# Designing a minibinder for ribonuclease HII

The target is ribonuclease HII from Pseudomonadota.

Target sequence: MQPNLLFEKKYDEFVVAGIDEAGRGPLAGPVVACCAVLDQNNIAQGINDSKKLTKNQRQEIFNIIKNNVRYGIGIVDNEEIDQINILQATMQAMIIAYDDFVKKYNFSAQIILVDGNRNPFLNNQKFPLIVESKTIIKGDQKSLSIACASIIAKETRDQIMLDYHQKYPQYCFDQHAGYGTKKHLDKIKEFGICSIHRKTFQPIKTIIANQC

Starting binder: SKLRAFLKFRKKVLKLTKEQIRDNLEYIKISTNTILGLAPGDIPTEEQKKLYDDFIKELEEIINQ

Folding the sequences together gives this model.
């Protein structure tokens, strides 16, 4: 199944944004969210194939869409993830992404399509009932707006993890982006953790407790 | 239509508390322009300007009561 504009076209009188995140599962680094508004009359080719993209193809598409799509970015680091948990950090990142979008472009969305089953705008005093939002399970497979946000969030986060690889090359963040692969876990056994590891995530939490 | 979308948005905003309107007034202004079809830098028609100005005046009266 490829994403399309059916969800967006239900609201053709409104500006519709898609929101998605990257980095809920990794043992290290931030969670990153993106809020993206498409020009429905000028859709970059290749967003329709987002679920089958190679790393190189995704990077090429990202370079096109970052010049043709209005988007905002929200980043919540590992220390804050540890303080408020990954669910709340993801919700906060999504709100920051929307706020970044509005400030950057002086332009708003009235309908927000959020990937998943949790709505960051419910009970939010800054964005009360004036922002209509809907969750869409597997939204990156259904909504072109969410698919676009997914690509931008993923590429933004991958670049952050590549930068951390330069600072901490011993963990190979350029290969696994902080996910709990065998290679990553082996490097943690060999070198211990570094400042960007999520101390409240397993197995890191257990590793830290045993070292006391 | 854009008018119908605006009237629906206006109705939703008027259900907010005075404090919520005050705290969100800038976002409400941005959203109103977007719904009326005004991008940053556009020159509004007289009708668009009247819809916007009347609505903002209404909200400012609510805030100041």
């Amino acid at each position: 199944m490829q994403p399309n504009l059916l969800f967006e076209k239900k609201y053709d009188e409104f500006v519709v944004a898609g929101i998605d995140e990257a980095g809920r599962g990794p043992l290290a680094g931030p969670v990153v969210a993106c809020c993206a508004v498409l020009d429905q009359n000028n859709i970059a080719q290749g967003i329709n194939d987002s679920k089958k993209l190679t790393k190189n193809q995704r990077q090429e598409i990202f370079n096109i869409i970052k010049n043709n799509v209005r988007y905002g970015i929200g980043i919540v680091d590992n220390e804050e993830i540890d303080q408020i948990n990954i669910l709340q950090a993801t919700m906060q990142a999504m709100i920051i992404a929307y706020d970044d979008f509005v400030k950057k472009y002086n332009f708003s969305a009235q309908i927000i399509l959020v990937d998943g089953n949790r709505n960051p705008f419910l009970n939010n005093q800054k964005f009360p009932l004036i922002v209509e939002s809907k969750t869409i399970i597997k939204g990156d497979q259904k909504s072109l707006s969410i698919a676009c946000a997914s690509i931008i969030a993923k590429e933004t986060r991958d670049q952050i993890m590549l930068d951390y690889h330069q600072k901490y090359p011993q963990y190979c963040f350029d290969q696994h982006a902080g996910y709990g692969t065998k290679k990553h876990l082996d490097k943690i056994k060999e070198f211990g953790i570094c400042s960007i590891h999520r101390k409240t995530f397993q197995p890191i939490k257990t590793i830290i407790a045993n070292q006391c | 239509s854009k008018l119908r979308a605006f009237l629906k948005f206006r109705k939703k905003v008027l259900k907010l508390t005075k404090e919520q309107i005050r705290d969100n007034l800038e976002y409400i202004k941005i959203s109103t322009n977007t719904i009326l079809g005004l991008a940053p830098g556009d020159i509004p028609t007289e009708e668009q300007k009247k819809l916007y100005d009347d609505f903002i005046k209404e909200l400012e009266e609510i805030i100041n009561q």

Everything said here about structures and binding is computed, not measured.

## Helices 1 and 2 and the loop between them

Q: What do the binder mutations S1Q, Y27N and S31N do?

A: The candidate is inferior to the start by the score, and its placement is uncertain. Originally, S1 grazes target E13, S31 hydrogen-bonds to target S108, and Y27 to target D99 and K126. Asparagine may be too short to replace Y27.

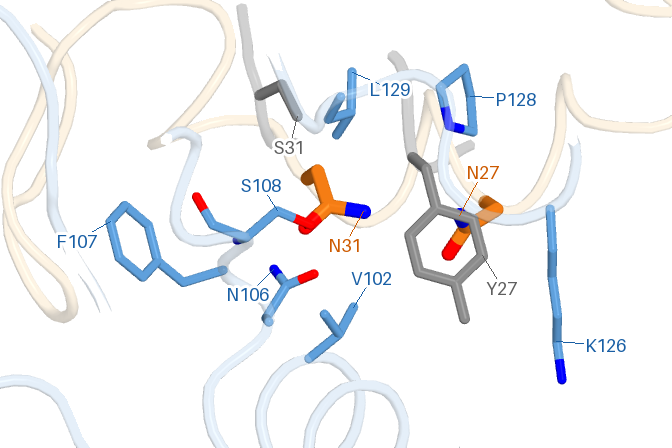
Y27N and S31N near target V102, S108 and K126, with old side chains gray, new ones orange and target residues blue. Throughout, dashed lines are the polar contacts of just the one model drawn; the text goes by what most predictions agree on, which may be fewer bonds.

Q: How do K2R, F9V and L16F fare?

A: The calculation disfavors them and finds no reliable binding position. In the start, K2 lacks a lasting contact, F9 brushes target I130, and L16 rests against target P128 and I130. Phenylalanine might crowd that loop.

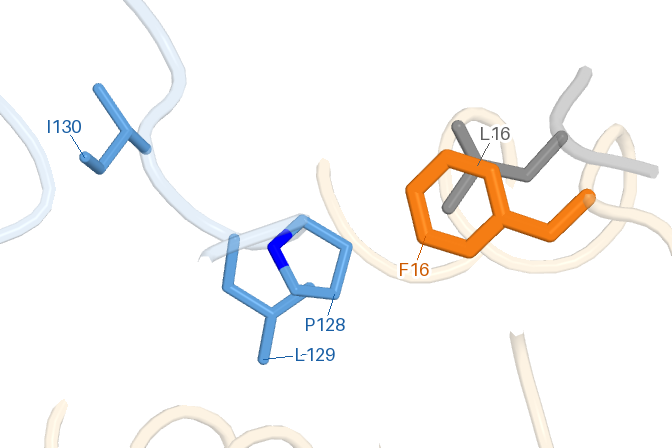
L16F beside target P128, L129 and I130.

Q: What about K2Y and A5V in helix 1?

A: This candidate is expected to be a weaker binder, so the start is kept. A5 lies against target E13 and F14, where branched valine may fit poorly, but the new arrangement is too uncertain to tell.

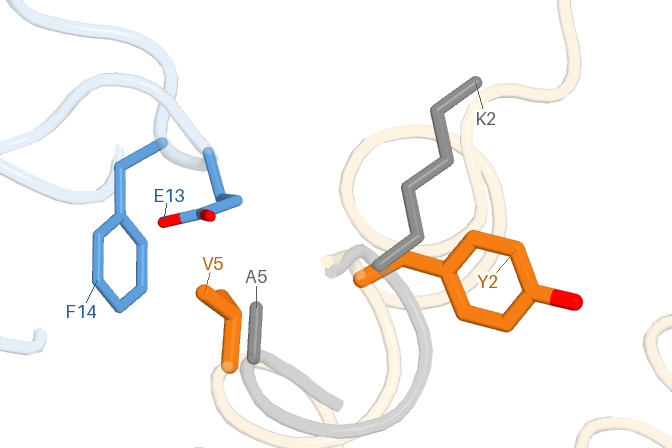
A5V and K2Y near target E13 and F14.

Q: What happens with Y27R and I30Y in helix 2, plus N64K in helix 3?

A: The candidate is far superior by the score and becomes the best design so far. Y27 hydrogen-bonded to target D99; positively charged R27 forms a salt bridge with it, while bonding to the target's K126 backbone and touching F127. I30 lay against target N106, F107 and S108; the larger Y30 covers V102 and K103 on the target's helix and makes a backbone hydrogen bond to N106. Position 64 stays uninvolved.

The binder also repositions. Its T32 and N33 gain backbone bonds with target N106, and K12 bonds to the backbone of target P128, while T34 leaves target V15 and I35 leaves target Q110. Charge pairing and aromatic coverage plausibly contribute together.

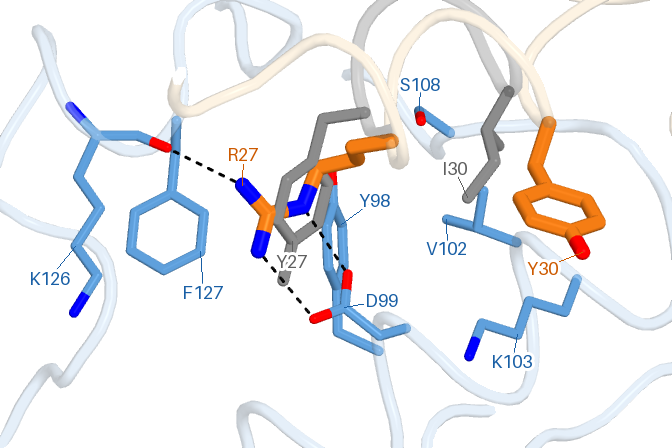
Y27R and I30Y near target D99, V102, K103 and K126, with the old binder overlaid on the new pose.

## Helix 2 and its flanking loops

Q: What follows from R27Y with A39E?

A: The pair is predicted to be very damaging, leaving the binder's position unresolved. Tyrosine cannot keep R27's salt bridge to target D99, a likely cost. However, the loop residue A39, which skims target F107, also acquires a charge.

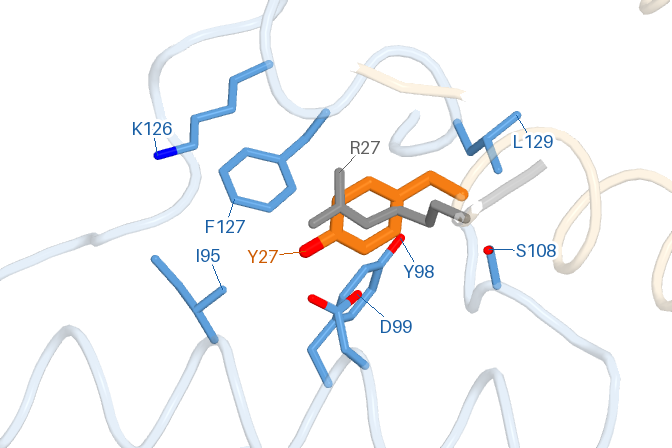
R27Y near target D99, K126 and F127, overlaid on the earlier pose.

Q: How does the model treat F9E, L16Y and P40H?

A: It finds the candidate much less likely to bind and cannot place it reliably. F9 now contacts target L129, L16 meets target P128, and P40 nestles against target V15, F101 and F107. Charged or polar groups may suit these nonpolar surfaces poorly.

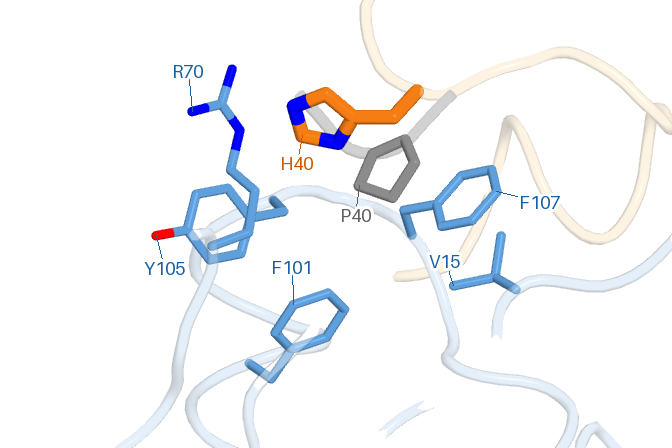
P40H near target V15, F101 and F107.

Q: What do N33D and P40I do?

A: They are disfavored by the calculation. N33 touched target N106 and F107, and P40's backbone bonded to target R70 beside the hydrophobic patch. Neither replacement holds a contact, and the binder moves, separating Y30 from target K103. Isoleucine is hydrophobic too, so proline's rigid shape may matter.

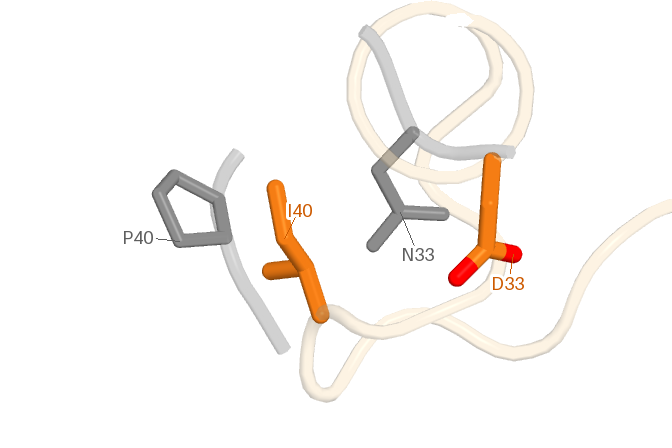
P40I and N33D, with the old binder overlaid on the new pose and no target residue close enough to draw.

Q: What about N24D and T32L in helix 2?

A: A much weaker binder is expected, with no dependable placement. N24 sits against target P128, and T32 shares a backbone bond with target N106. Leucine could in principle keep that bond, so either its bulk or aspartate's charge may be responsible.

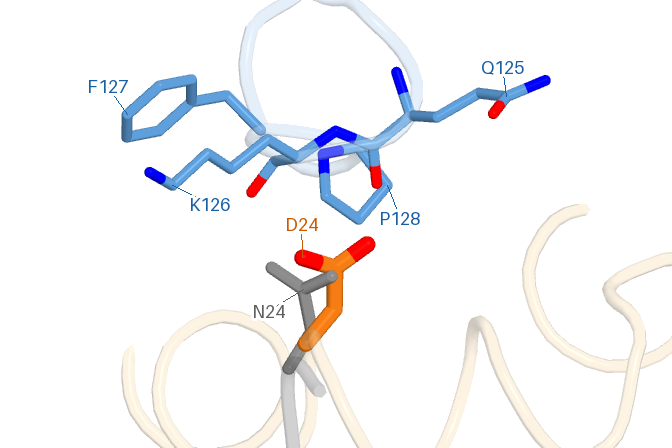
N24D near target K126 and P128, overlaid on the earlier pose.

Q: How do the loop mutations L16I and A39H fare?

A: They are predicted to be tolerated, with about the same result, and are not carried forward. Like leucine, I16 meets target P128, while H39 loses alanine's faint contact with target F107. As the binder moves, A5 and K8 gain contact with target F14, perhaps offsetting losses that include R27's salt bridge.

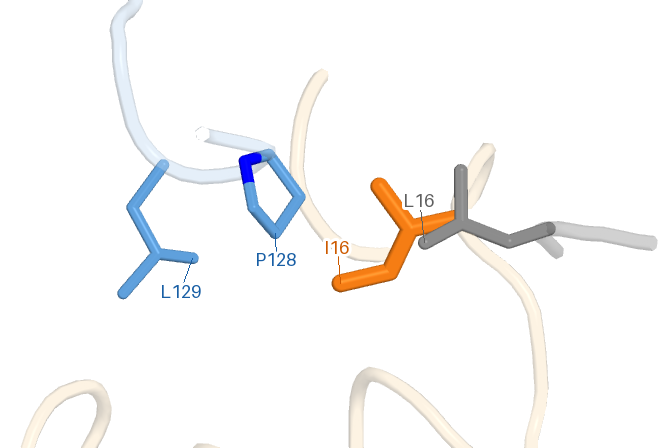
L16I beside target P128 and L129.

Q: What is the effect of F9M with S31T?

A: The candidate is far inferior by the score, and its arrangement is unclear. Methionine replaces a ring lying on target L129. Threonine retains the hydroxyl with which S31 can bond to target S108, but its extra methyl group may crowd the site.

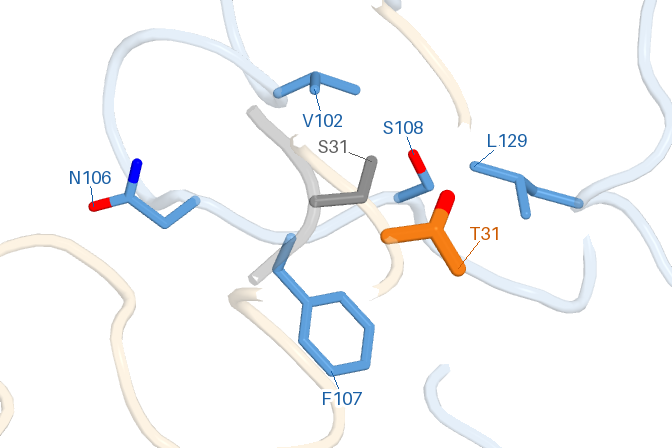
S31T near target N106, F107 and S108, overlaid on the earlier pose.

Q: What comes of L16N, I28M and P40V?

A: The calculation strongly disfavors them and settles on no trustworthy complex. I28 only grazes target L129, so the likelier costs are polar asparagine facing target P128 and the loss of proline beside target F101 and F107.

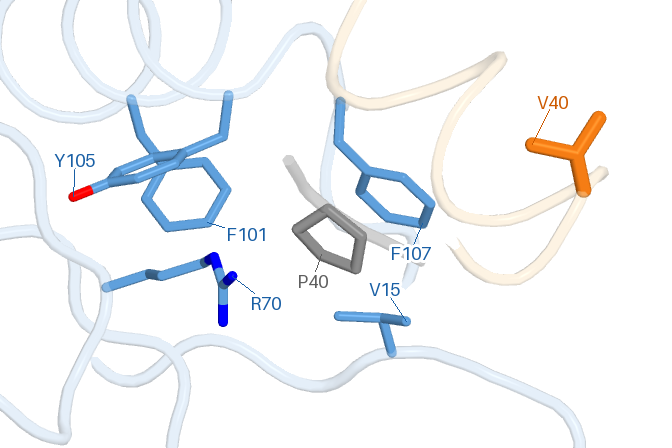
P40V near target V15, F101 and F107, overlaid on the earlier pose.

Q: How do N24E and A39P compare?

A: By the model, this candidate is much less likely to bind. Yet E24 keeps asparagine's contact with target P128 and adds K126, while P39 skims target F107 as alanine did. These contacts leave the decline unexplained.

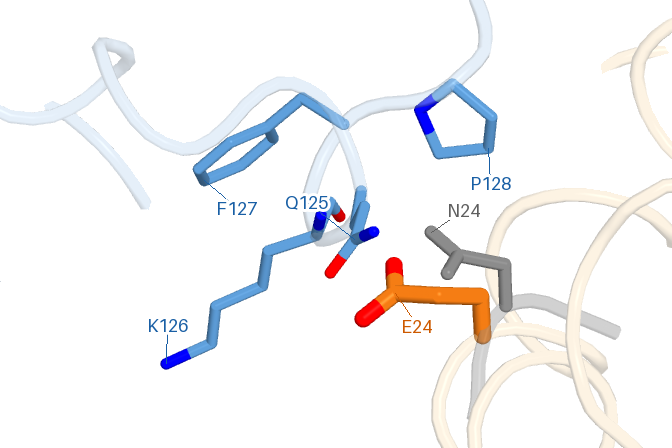
N24E beside target K126 and P128.

Q: What happens with L16Q and S31N?

A: They are predicted to be highly damaging, and the placement becomes uncertain. Glutamine puts an amide where leucine met target P128, and asparagine enlarges the residue facing target S108. Every substitution of S31 has accompanied a decline, which suggests limited room, although none is tested alone.

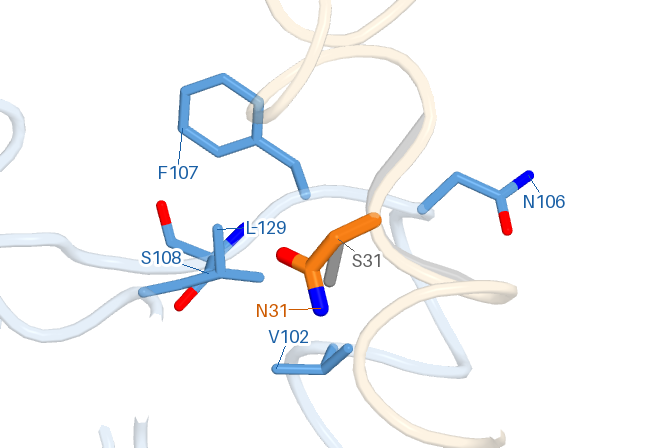
S31N near target N106, F107 and S108.

Q: What about F9H, N33Q and P40A?

A: The candidate is expected to be a far weaker binder and cannot be positioned with confidence. Histidine is more polar than the ring on target L129, glutamine lengthens the residue against target N106, and alanine offers the target's V15 patch less surface than proline. Any could contribute.

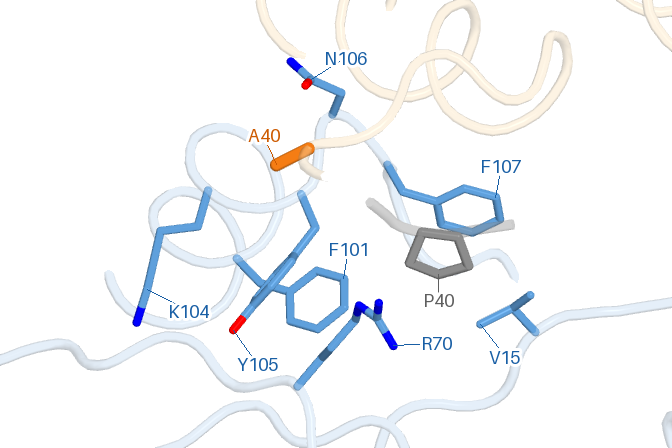
P40A near target V15, F101 and F107, overlaid on the earlier pose.

## Helix 1 and the target surface around L129

Q: What do F9V and K12I do?

A: They are favored by the calculation, giving a new best design so far. V9 only brushes target L129, where F9 made fuller contact, and I12 grazes target P128 without lysine's hydrogen bond. The contacts do not explain the gain. F9V also appeared in a disfavored candidate, so its context seems to matter.

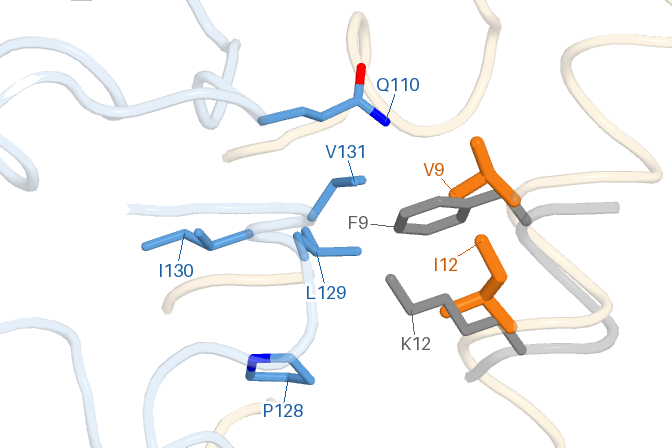
K12I and F9V near target P128 and L129.

Q: How does V9Y fare with Y52F in helix 3?

A: The pair is predicted to be advantageous and is kept. Where valine hardly reached target L129, Y9 lays its ring against it and hydrogen-bonds to target Q110. Binder I35 also gains contact with L129. Position 52 stays out of the interface, so tyrosine's combination of ring and hydroxyl is the likelier cause, though it is not isolated.

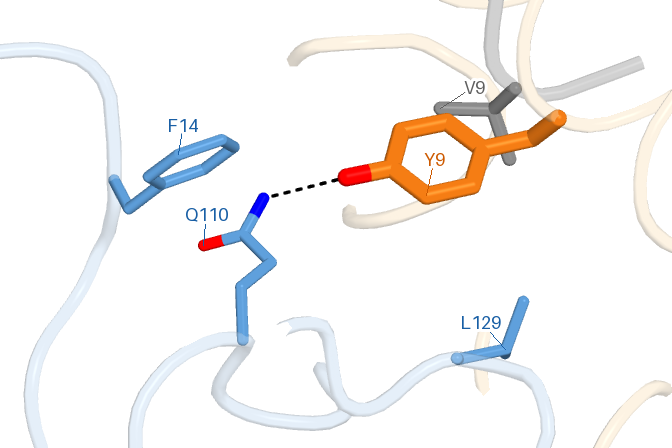
V9Y near target F14, Q110 and L129.

## The whole interface

The best design overall carries F9Y, K12I, Y27R, I30Y, Y52F and N64K. It is far superior to the start by the score, and its interface is predicted with confidence.

Final binder: SKLRAFLKYRKIVLKLTKEQIRDNLERIKYSTNTILGLAPGDIPTEEQKKLFDDFIKELEEIIKQ

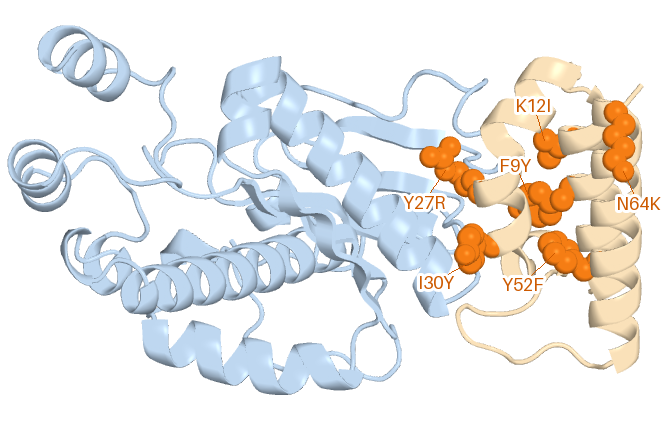
The final complex, with the target pale blue, the binder pale orange and side chains that differ from the start as orange spheres.

The predictions favor a binder with arginine at 27 to pair with target D99, and tyrosine at 30 to cover target V102 and K103. Along the target's Q125 to L129 loop, they favor tyrosine at 9, which also reaches target Q110, leucine or isoleucine at 16, and neutral asparagine at 24. Binder Q20 and I35 add contacts there. Y30, N33, T34 and G41 hydrogen-bond along the target's Y105 to S108 stretch, while proline at 40 suits the hydrophobic patch of target V15, F101 and F107.

The calculations argue against replacing binder R27, N33 or P40, enlarging S31, placing an acid at 24, or putting aromatic or polar side chains at 16. Because mutations always come in groups, each single-position preference remains an inference.